# A minibinder on the helical surface of HpaR

The surface covered by this binder is mostly helical, with leucine and isoleucine side chains lying among arginines, glutamates and small polar residues. It belongs to HpaR, the homoprotocatechuate degradation operon regulator from Alphaproteobacteria.

Target sequence: MAHDDTAPRGNGGPPATSRSLPIALLRAREAVMGNFRPMLADFDVTEQQWRVMRVLSEAGRLDASDLAARASILAPSLTRILKTLEDRAWVQRERDASDGRRSWLALTRSGHGLIAEVAPRSREIYDTIERRFGAERVETLLDLLNELGDAMRRD

Starting binder, 65 residues: SEEEQAARDAAFAQFLLDNYDAIMNGDLDLTQDQFIEVPKVVLRFADRGEEIPGRVMDILEEFVR

Predicted structure:
Amino acid sequence: MAHDDTAPRGNGGPPATSRSLPIALLRAREAVMGNFRPMLADFDVTEQQWRVMRVLSEAGRLDASDLAARASILAPSLTRILKTLEDRAWVQRERDASDGRRSWLALTRSGHGLIAEVAPRSREIYDTIERRFGAERVETLLDLLNELGDAMRRD
Amino acid sequence: SEEEQAARDAAFAQFLLDNYDAIMNGDLDLTQDQFIEVPKVVLRFADRGEEIPGRVMDILEEFVR
Repeated sequence: MAHDDTAPRGNGGPPATSRSLPIALLRAREAVMGNFRPMLADFDVTEQQWRVMRVLSEAGRLDASDLAARASILAPSLTRILKTLEDRAWVQRERDASDGRRSWLALTRSGHGLIAEVAPRSREIYDTIERRFGAERVETLLDLLNELGDAMRRD
Repeated sequence: SEEEQAARDAAFAQFLLDNYDAIMNGDLDLTQDQFIEVPKVVLRFADRGEEIPGRVMDILEEFVR
């Protein structure tokens, strides 16, 4: 008799969460981010605003569609985030010389300056994680997470 | 209390479900407090052994990676 995985019963709730891989990953993420969010708030920056700025810093410049994809932010939400970042003079738009309907997004000098101000605070948090969990254990964990990600992308 | 938190979690999850299309289409933008709350509600559901609606998980996947 085949089991029907669509028919759980009253006491047949989800599997134990302590051994669920997706839940364990989410719990660890929230524990780590619980250290970063207060630091970002000291600079009056949200996690999503910061992610947009980090992606632009790494890429140099991007159009809005590519930025939304790389930052994992819905396009209408990105539009609102960009308005805030532009109002704060951290991000600028440049008209595409070859296509007048396209605009490029990039950090301003002030935006790069913010990243530089945040960097030492971010390093302190990473140092704390390494001290509490172990620097070699952090590296092992990162390797395992990358390997897991690679494995789940394979055929 | 745990009962009060569970009721707030259920109400927040219902809000997400009721507005799922608008959230995923970008017609409704979550506030910063709501954005931060999504993963916390999911974890509290899991801690209580409650089933997490698939559409709440979709919102989590889209916003909290």

All structures and binding effects described here are computed, not measured.

In the starting model, the binder's second helix supplies most of the interface. Its Val42, Leu43 and Ala46 cover the patch around target Ile23 and Leu26, and its Asp47 forms a salt bridge with target Arg27. Earlier in that helix, Gln32 meets target Thr46, Phe35 meets Glu47 and Gln48, Ile36 meets Arg37, and Pro39 meets Glu30. Binder loop residues Gly26 and Asp29 engage target Arg80, while the third helix reaches target Leu26, Arg29 and Leu74.

Each mutant is made from, and compared with, the parent sequence, meaning the best design so far.

## Gln32 to Leu and Pro39 to His

Predicted affinity for the mutant combining Gln32 to Leu with Pro39 to His falls sharply. In the parent, these residues rest against target Thr46 and Glu30, respectively, but the mutant has no reliable bound arrangement. Losing a polar amide or crowding the proline's site could be responsible, and the two effects cannot be separated. Neither change is kept.

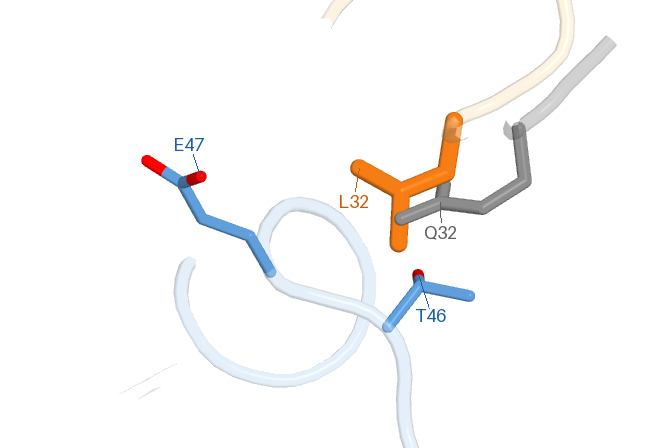
Gln32 to Leu, overlaid on the parent's pose, with the old side chain gray, the new one orange, and target Thr46 and Glu47 blue. Throughout, dashed lines are the polar contacts of just the one model drawn; the text counts only contacts that most of the models share.

## Phe35 to Ala and Glu62 to Tyr

Judged against the parent sequence, Phe35 to Ala with Glu62 to Tyr leaves predicted binding about the same. Alanine gives up the ring's contacts with target Glu47 and Gln48. Tyr62 preserves the packing against target Leu74 and adds hydrogen bonds to Ser77 and Arg80. A gain at one site may offset a loss at the other, or both may matter little. The parent is retained.

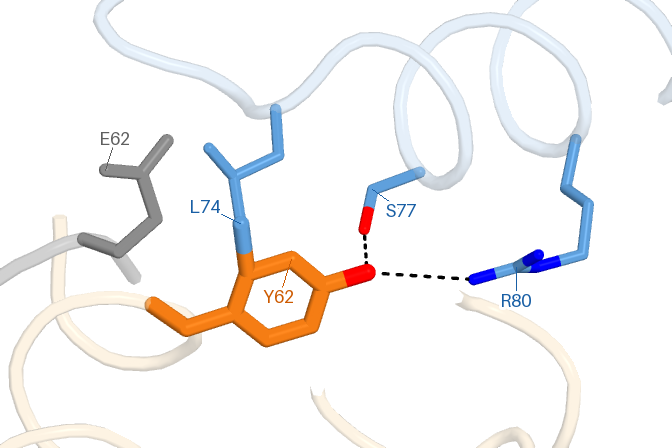
Glu62 to Tyr, with target Leu74, Ser77 and Arg80.

## Asp29 to Ala

Changing Asp29 to Ala yields a binder predicted to be roughly equivalent to the parent. Alanine still touches target Arg80, but loses the salt bridge to it and the hydrogen bond to target Ser77. These polar interactions may do little more than repay the cost of removing water from the groups involved. Asp29 stays.

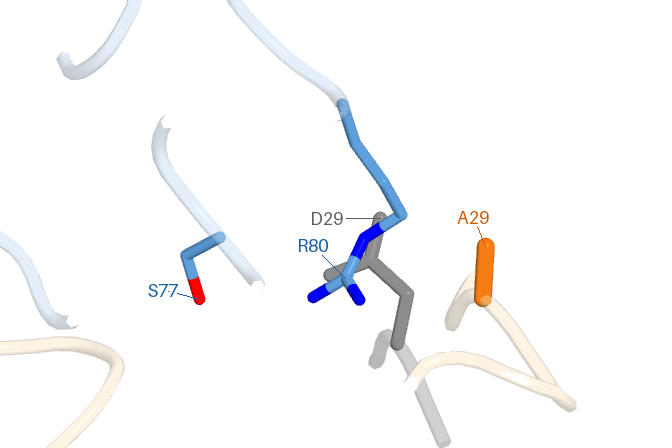
Asp29 to Ala, with target Ser77 and Arg80.

## Phe63 to Ala and Arg65 to Leu

With Phe63 to Ala and Arg65 to Leu together, predicted affinity goes up. Both old side chains only graze the target near Arg51, and Ala63 remains similarly peripheral. Leu65, however, settles against target Leu26 and Arg29, and its backbone hydrogen-bonds to Arg51. Elsewhere, binder Phe35 loses contact with target Glu47, and binder Val64 with target Arg29.

Replacing a positive charge with a hydrocarbon plausibly suits this arginine-rich site, although removing the ring at position 63 may also contribute. Both changes are carried forward.

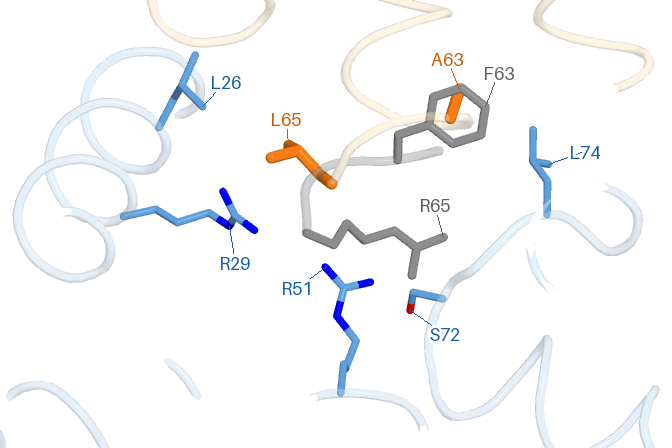
Arg65 to Leu and Phe63 to Ala, with target Leu26, Arg29, Arg51, Ser72 and Leu74.

## Leu65 to Tyr

Relative to the new parent sequence, Leu65 to Tyr diminishes predicted binding. Tyrosine keeps the leucine's contacts and adds packing and a hydrogen bond with target Glu30. Yet binder Gln32, Phe35 and Ile36 lose their hold on target Thr46, Gln48 and Arg37. The larger ring appears to be accommodated at the expense of the second helix, and Leu65 remains.

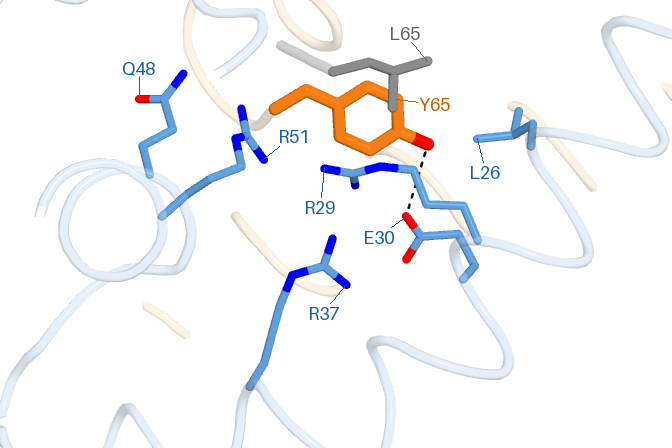
Leu65 to Tyr, with target residues including Leu26, Arg29, Glu30 and Arg51.

## Phe35 to Tyr and Leu43 to Val

Applied together, Phe35 to Tyr and Leu43 to Val yield a much looser binder in the prediction. The parent sets Phe35 against target Gln48, and Leu43 across target Leu26, Arg27 and Glu30. The mutant cannot be placed with confidence. Valine may be too short to span the leucine's site, and the added hydroxyl may fit poorly at position 35. Both changes are dropped.

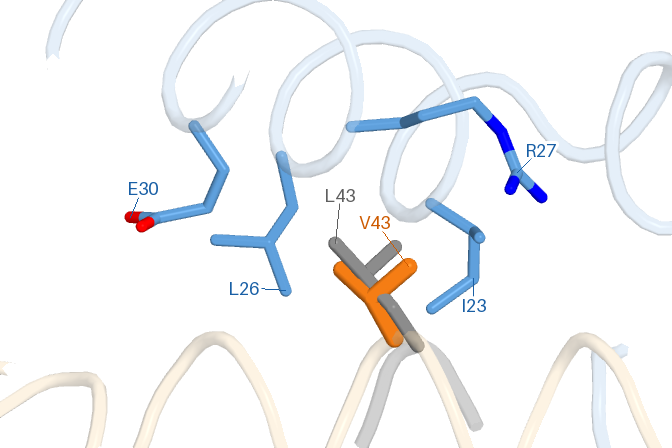
Leu43 to Val, with target Ile23, Leu26, Arg27 and Glu30.

## Asn25 to Lys

Predicted affinity for the Asn25 to Lys mutant rises. This position in the first helix only brushes target Pro76, with either side chain. The differences lie elsewhere: binder Asp29 recovers its hydrogen bond to target Ser77, Phe35 regains target Glu47, and the Val64 backbone bonds to target Arg51, while Glu62 leaves target Leu74. The benefit may therefore come from a small shift in how the binder sits. Lys25 joins the parent sequence.

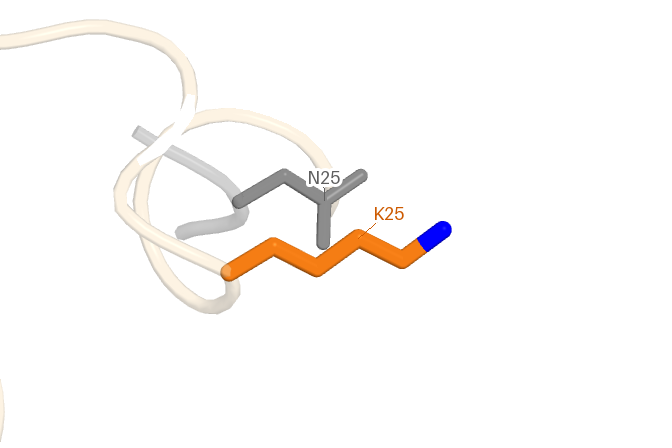
Asn25 to Lys, with no target residue near enough to be drawn.

## Phe45 to Tyr and Glu61 to Gln

Compared with the parent sequence, Phe45 to Tyr with Glu61 to Gln confers improved predicted binding. Neither position, in the second and third helices respectively, makes lasting contact with the target before or after. The pair adds a hydroxyl and removes a negative charge, but the contacts do not explain the gain. Both changes are kept.

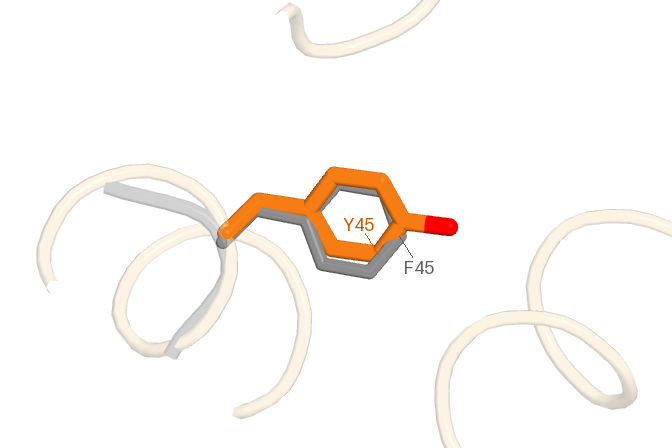
Phe45 to Tyr, with no target residue within drawing range.

## Ile36 to Thr

Ile36 to Thr yields a binder that is expected to hold the target more loosely. Both side chains lie against target Arg37, and binder Asp29 even gains packing with target Arg80. Threonine is smaller and more polar, so it probably covers the hydrocarbon portion of Arg37 less well. Ile36 is retained.

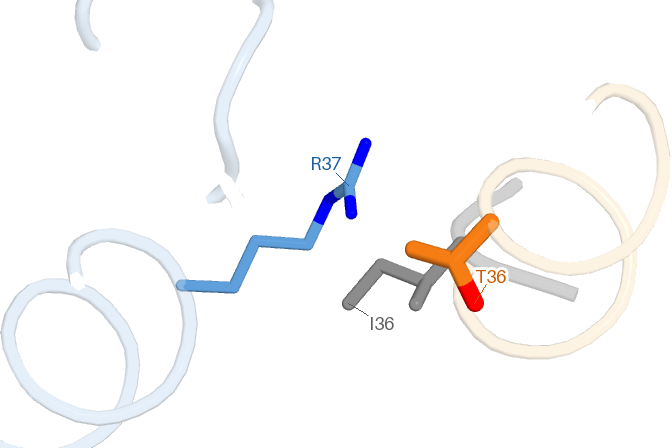
Ile36 to Thr, with target Arg37.

## Phe35 to Tyr

Predicted affinity drops steeply when Phe35 to Tyr is made alone. The ring gives up target Glu47 and Gln48 and hydrogen-bonds to target Arg80 instead. Binder Asp29 and Glu62 gain some packing, but the hydrogen bonds from Asp29 to target Ser77 and from Val64 to target Arg51 disappear.

Since alanine was tolerated here, albeit alongside another change in an earlier parent, the likely problem is that the hydroxyl draws the interface into a poorer arrangement. Phe35 stays.

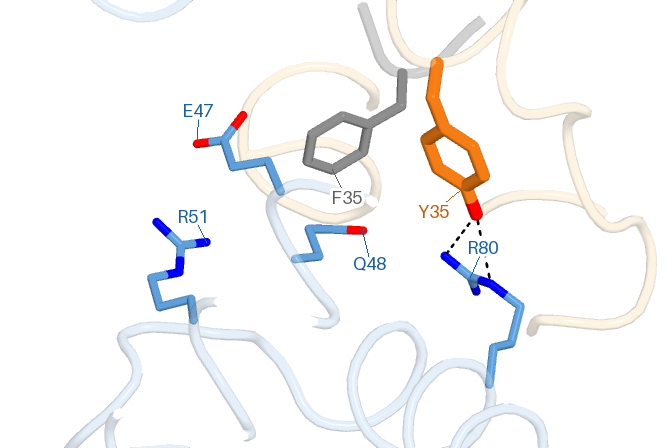
Phe35 to Tyr, with target Glu47, Gln48, Arg51 and Arg80.

## Leu65 to Phe

Judged against the parent sequence, Leu65 to Phe greatly diminishes modelled binding. In this parent, Leu65 touches target Arg29 and bonds to Arg51 through its backbone. Phenylalanine does both and also reaches target Leu26. However, binder Asp29 and Val64 lose their hydrogen bonds to target Ser77 and Arg51, and Phe35 parts from target Glu47. As with tyrosine, an aromatic ring at the terminus seems to unsettle other contacts. The change is discarded.

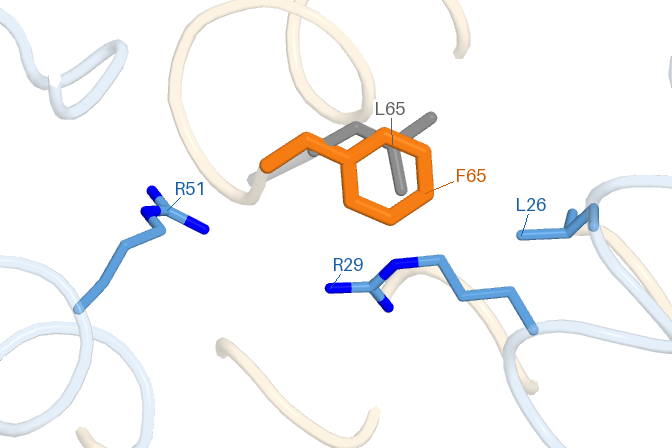
Leu65 to Phe, with target Leu26, Arg29 and Arg51.

## Ile36 to Gln and Leu43 to His

Introducing Ile36 to Gln and Leu43 to His yields a far weaker predicted binder. The parent's aliphatic side chains cover target Arg37 and the area around Leu26, and their more polar replacements leave no dependable model of the complex. Lost hydrophobic packing is a reasonable inference, though it cannot be assigned to either position. The parent is unchanged.

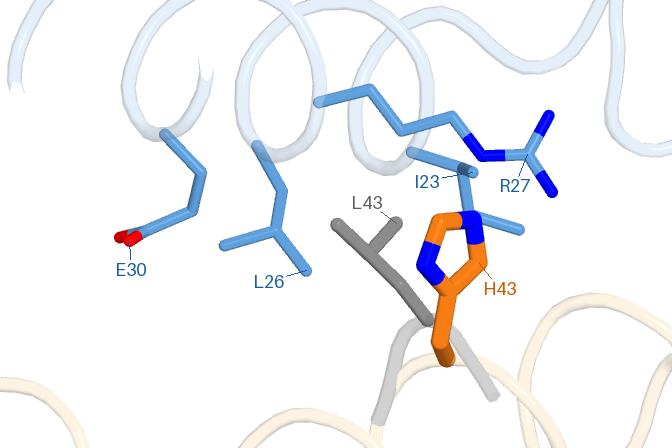
Leu43 to His, with target Ile23, Leu26, Arg27 and Glu30.

## Val41 to Ala

Computed affinity for the Val41 to Ala mutant goes up. Neither residue has a persistent partner on the target, so the contacts offer no explanation. Alanine favors helices more than the beta-branched valine does, and it may steady the second helix, which carries much of the interface. Ala41 is carried forward.

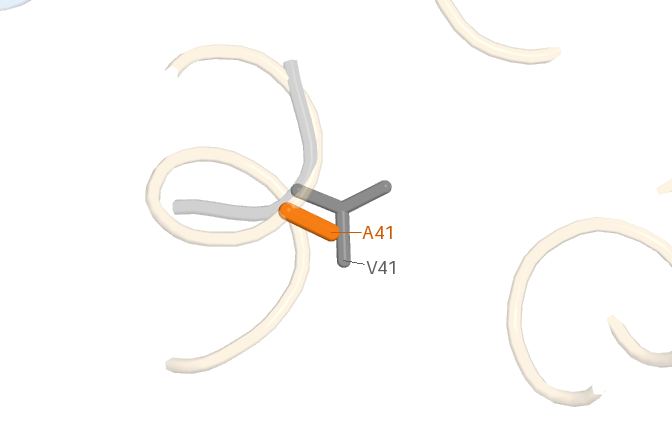
Val41 to Ala, with no target residue close enough to show.

## Tyr45 to Phe and Leu65 to Arg

Set against the parent sequence, Tyr45 to Phe with Leu65 to Arg confers much poorer predicted binding. Both changes restore starting residues. Position 45 still makes no regular target contact, while Arg65 abandons target Arg29 and Arg51 for Ser72 and Ile73. Binder Val64 switches from target Arg51 to Arg29, and Phe35 loses target Glu47. Repulsion by the target's arginines may redirect the terminus, although a contribution from position 45 cannot be excluded. Neither reversal is kept.

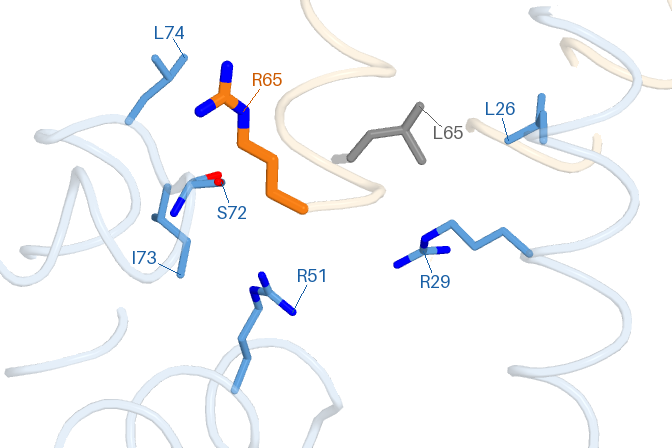
Leu65 to Arg, with target residues including Arg29, Arg51, Ser72 and Ile73.

## Leu65 to Glu

Leu65 to Glu, applied to this parent, yields a binder predicted to be far looser. No convincing complex emerges to show what becomes of the contacts with target Arg29 and Arg51. Although a carboxylate might seem a natural partner for them, the result suggests that the site favors nonpolar packing along the Arg29 side chain. Leu65 remains.

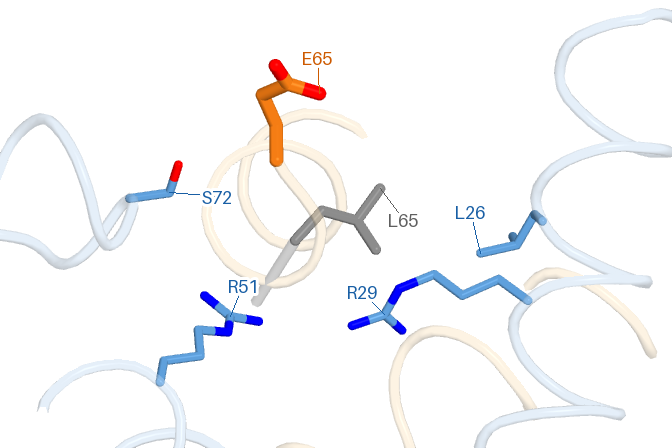
Leu65 to Glu, overlaid on the parent's pose, with target Leu26, Arg29, Arg51 and Ser72.

## Pro39 to Ile

Predicted affinity for the Pro39 to Ile mutant falls a long way. Proline fits against target Glu30 in the parent, whereas the mutant's position on the target is uncertain. Isoleucine is also nonpolar, so what matters may be proline's compactness or the shape it imposes on the helix. Pro39 is retained.

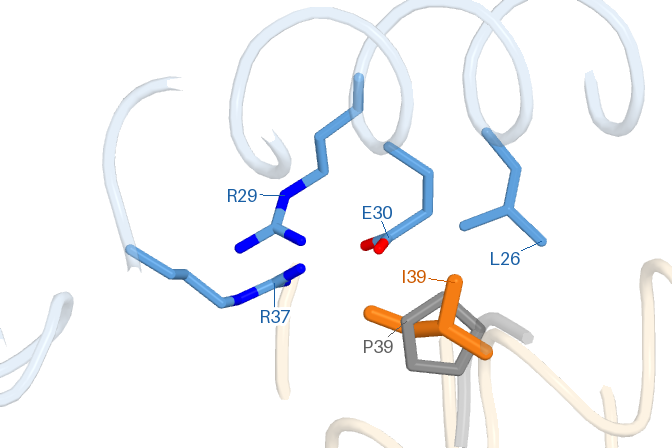
Pro39 to Ile, with target Leu26, Arg29, Glu30 and Arg37.

## Pro39 to Trp and Asp47 to Glu

Compared with the parent sequence, Pro39 to Trp with Asp47 to Glu severely reduces predicted binding. The changes affect the packing against target Glu30 and the salt bridge to target Arg27, and no trustworthy pose results. The bulky indole is the likelier cause, given the result with isoleucine, but the longer acid is not tested alone. Neither change is adopted.

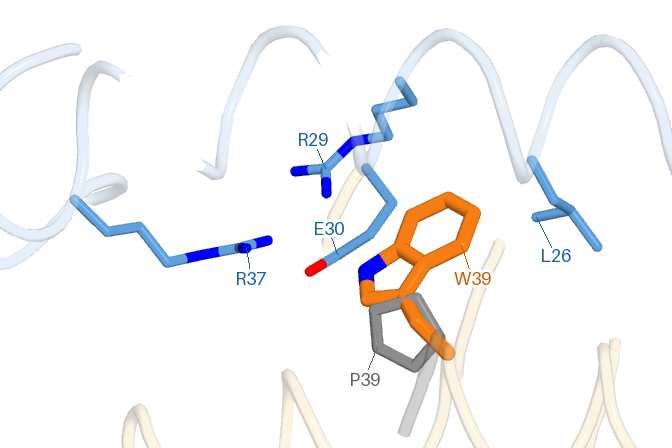
Pro39 to Trp, with target Leu26, Arg29, Glu30 and Arg37.

## The resulting design

The best design carries Asn25 to Lys, Val41 to Ala, Phe45 to Tyr, Glu61 to Gln, Phe63 to Ala and Arg65 to Leu. Its predicted binding is far better than that of the starting binder, and its interface is modelled with confidence.

Final sequence: SEEEQAARDAAFAQFLLDNYDAIMKGDLDLTQDQFIEVPKAVLRYADRGEEIPGRVMDILQEAVL

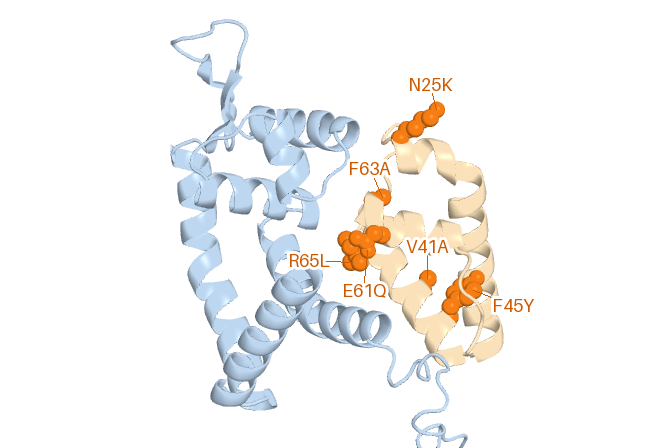
The final complex, with the target pale blue, the binder pale orange, and side chains that differ from the start as orange spheres.

## What HpaR asks of a binder

The predictions favor a helix that lays closely fitting nonpolar side chains on the target, even where the target's residues are charged. Binder Phe35 covers target Glu47 and Gln48, Ile36 covers Arg37, and Pro39 meets Glu30. Binder Val42, Leu43 and Ala46, joined by Leu60, cover the patch at target Ile23 and Leu26. Polar contacts from binder Gly26, Asp29 and Asp47 flank this core, although the charge at position 29 appears dispensable in the starting design.

At binder position 65, leucine is the most favored residue tried, lying against target Arg29 while the terminal backbone bonds to target Arg51. Positions with little or no target contact also deserve attention: the predictions favor Lys25, Ala41, and Tyr45 together with Gln61.

They disfavor aromatic or charged residues at binder position 65, tyrosine at 35, threonine at 36 and bulkier replacements for Pro39. Leu43 is best preserved, although that evidence comes only from paired changes. On this surface, a new local contact tends not to improve predicted binding when established contacts elsewhere are lost with it.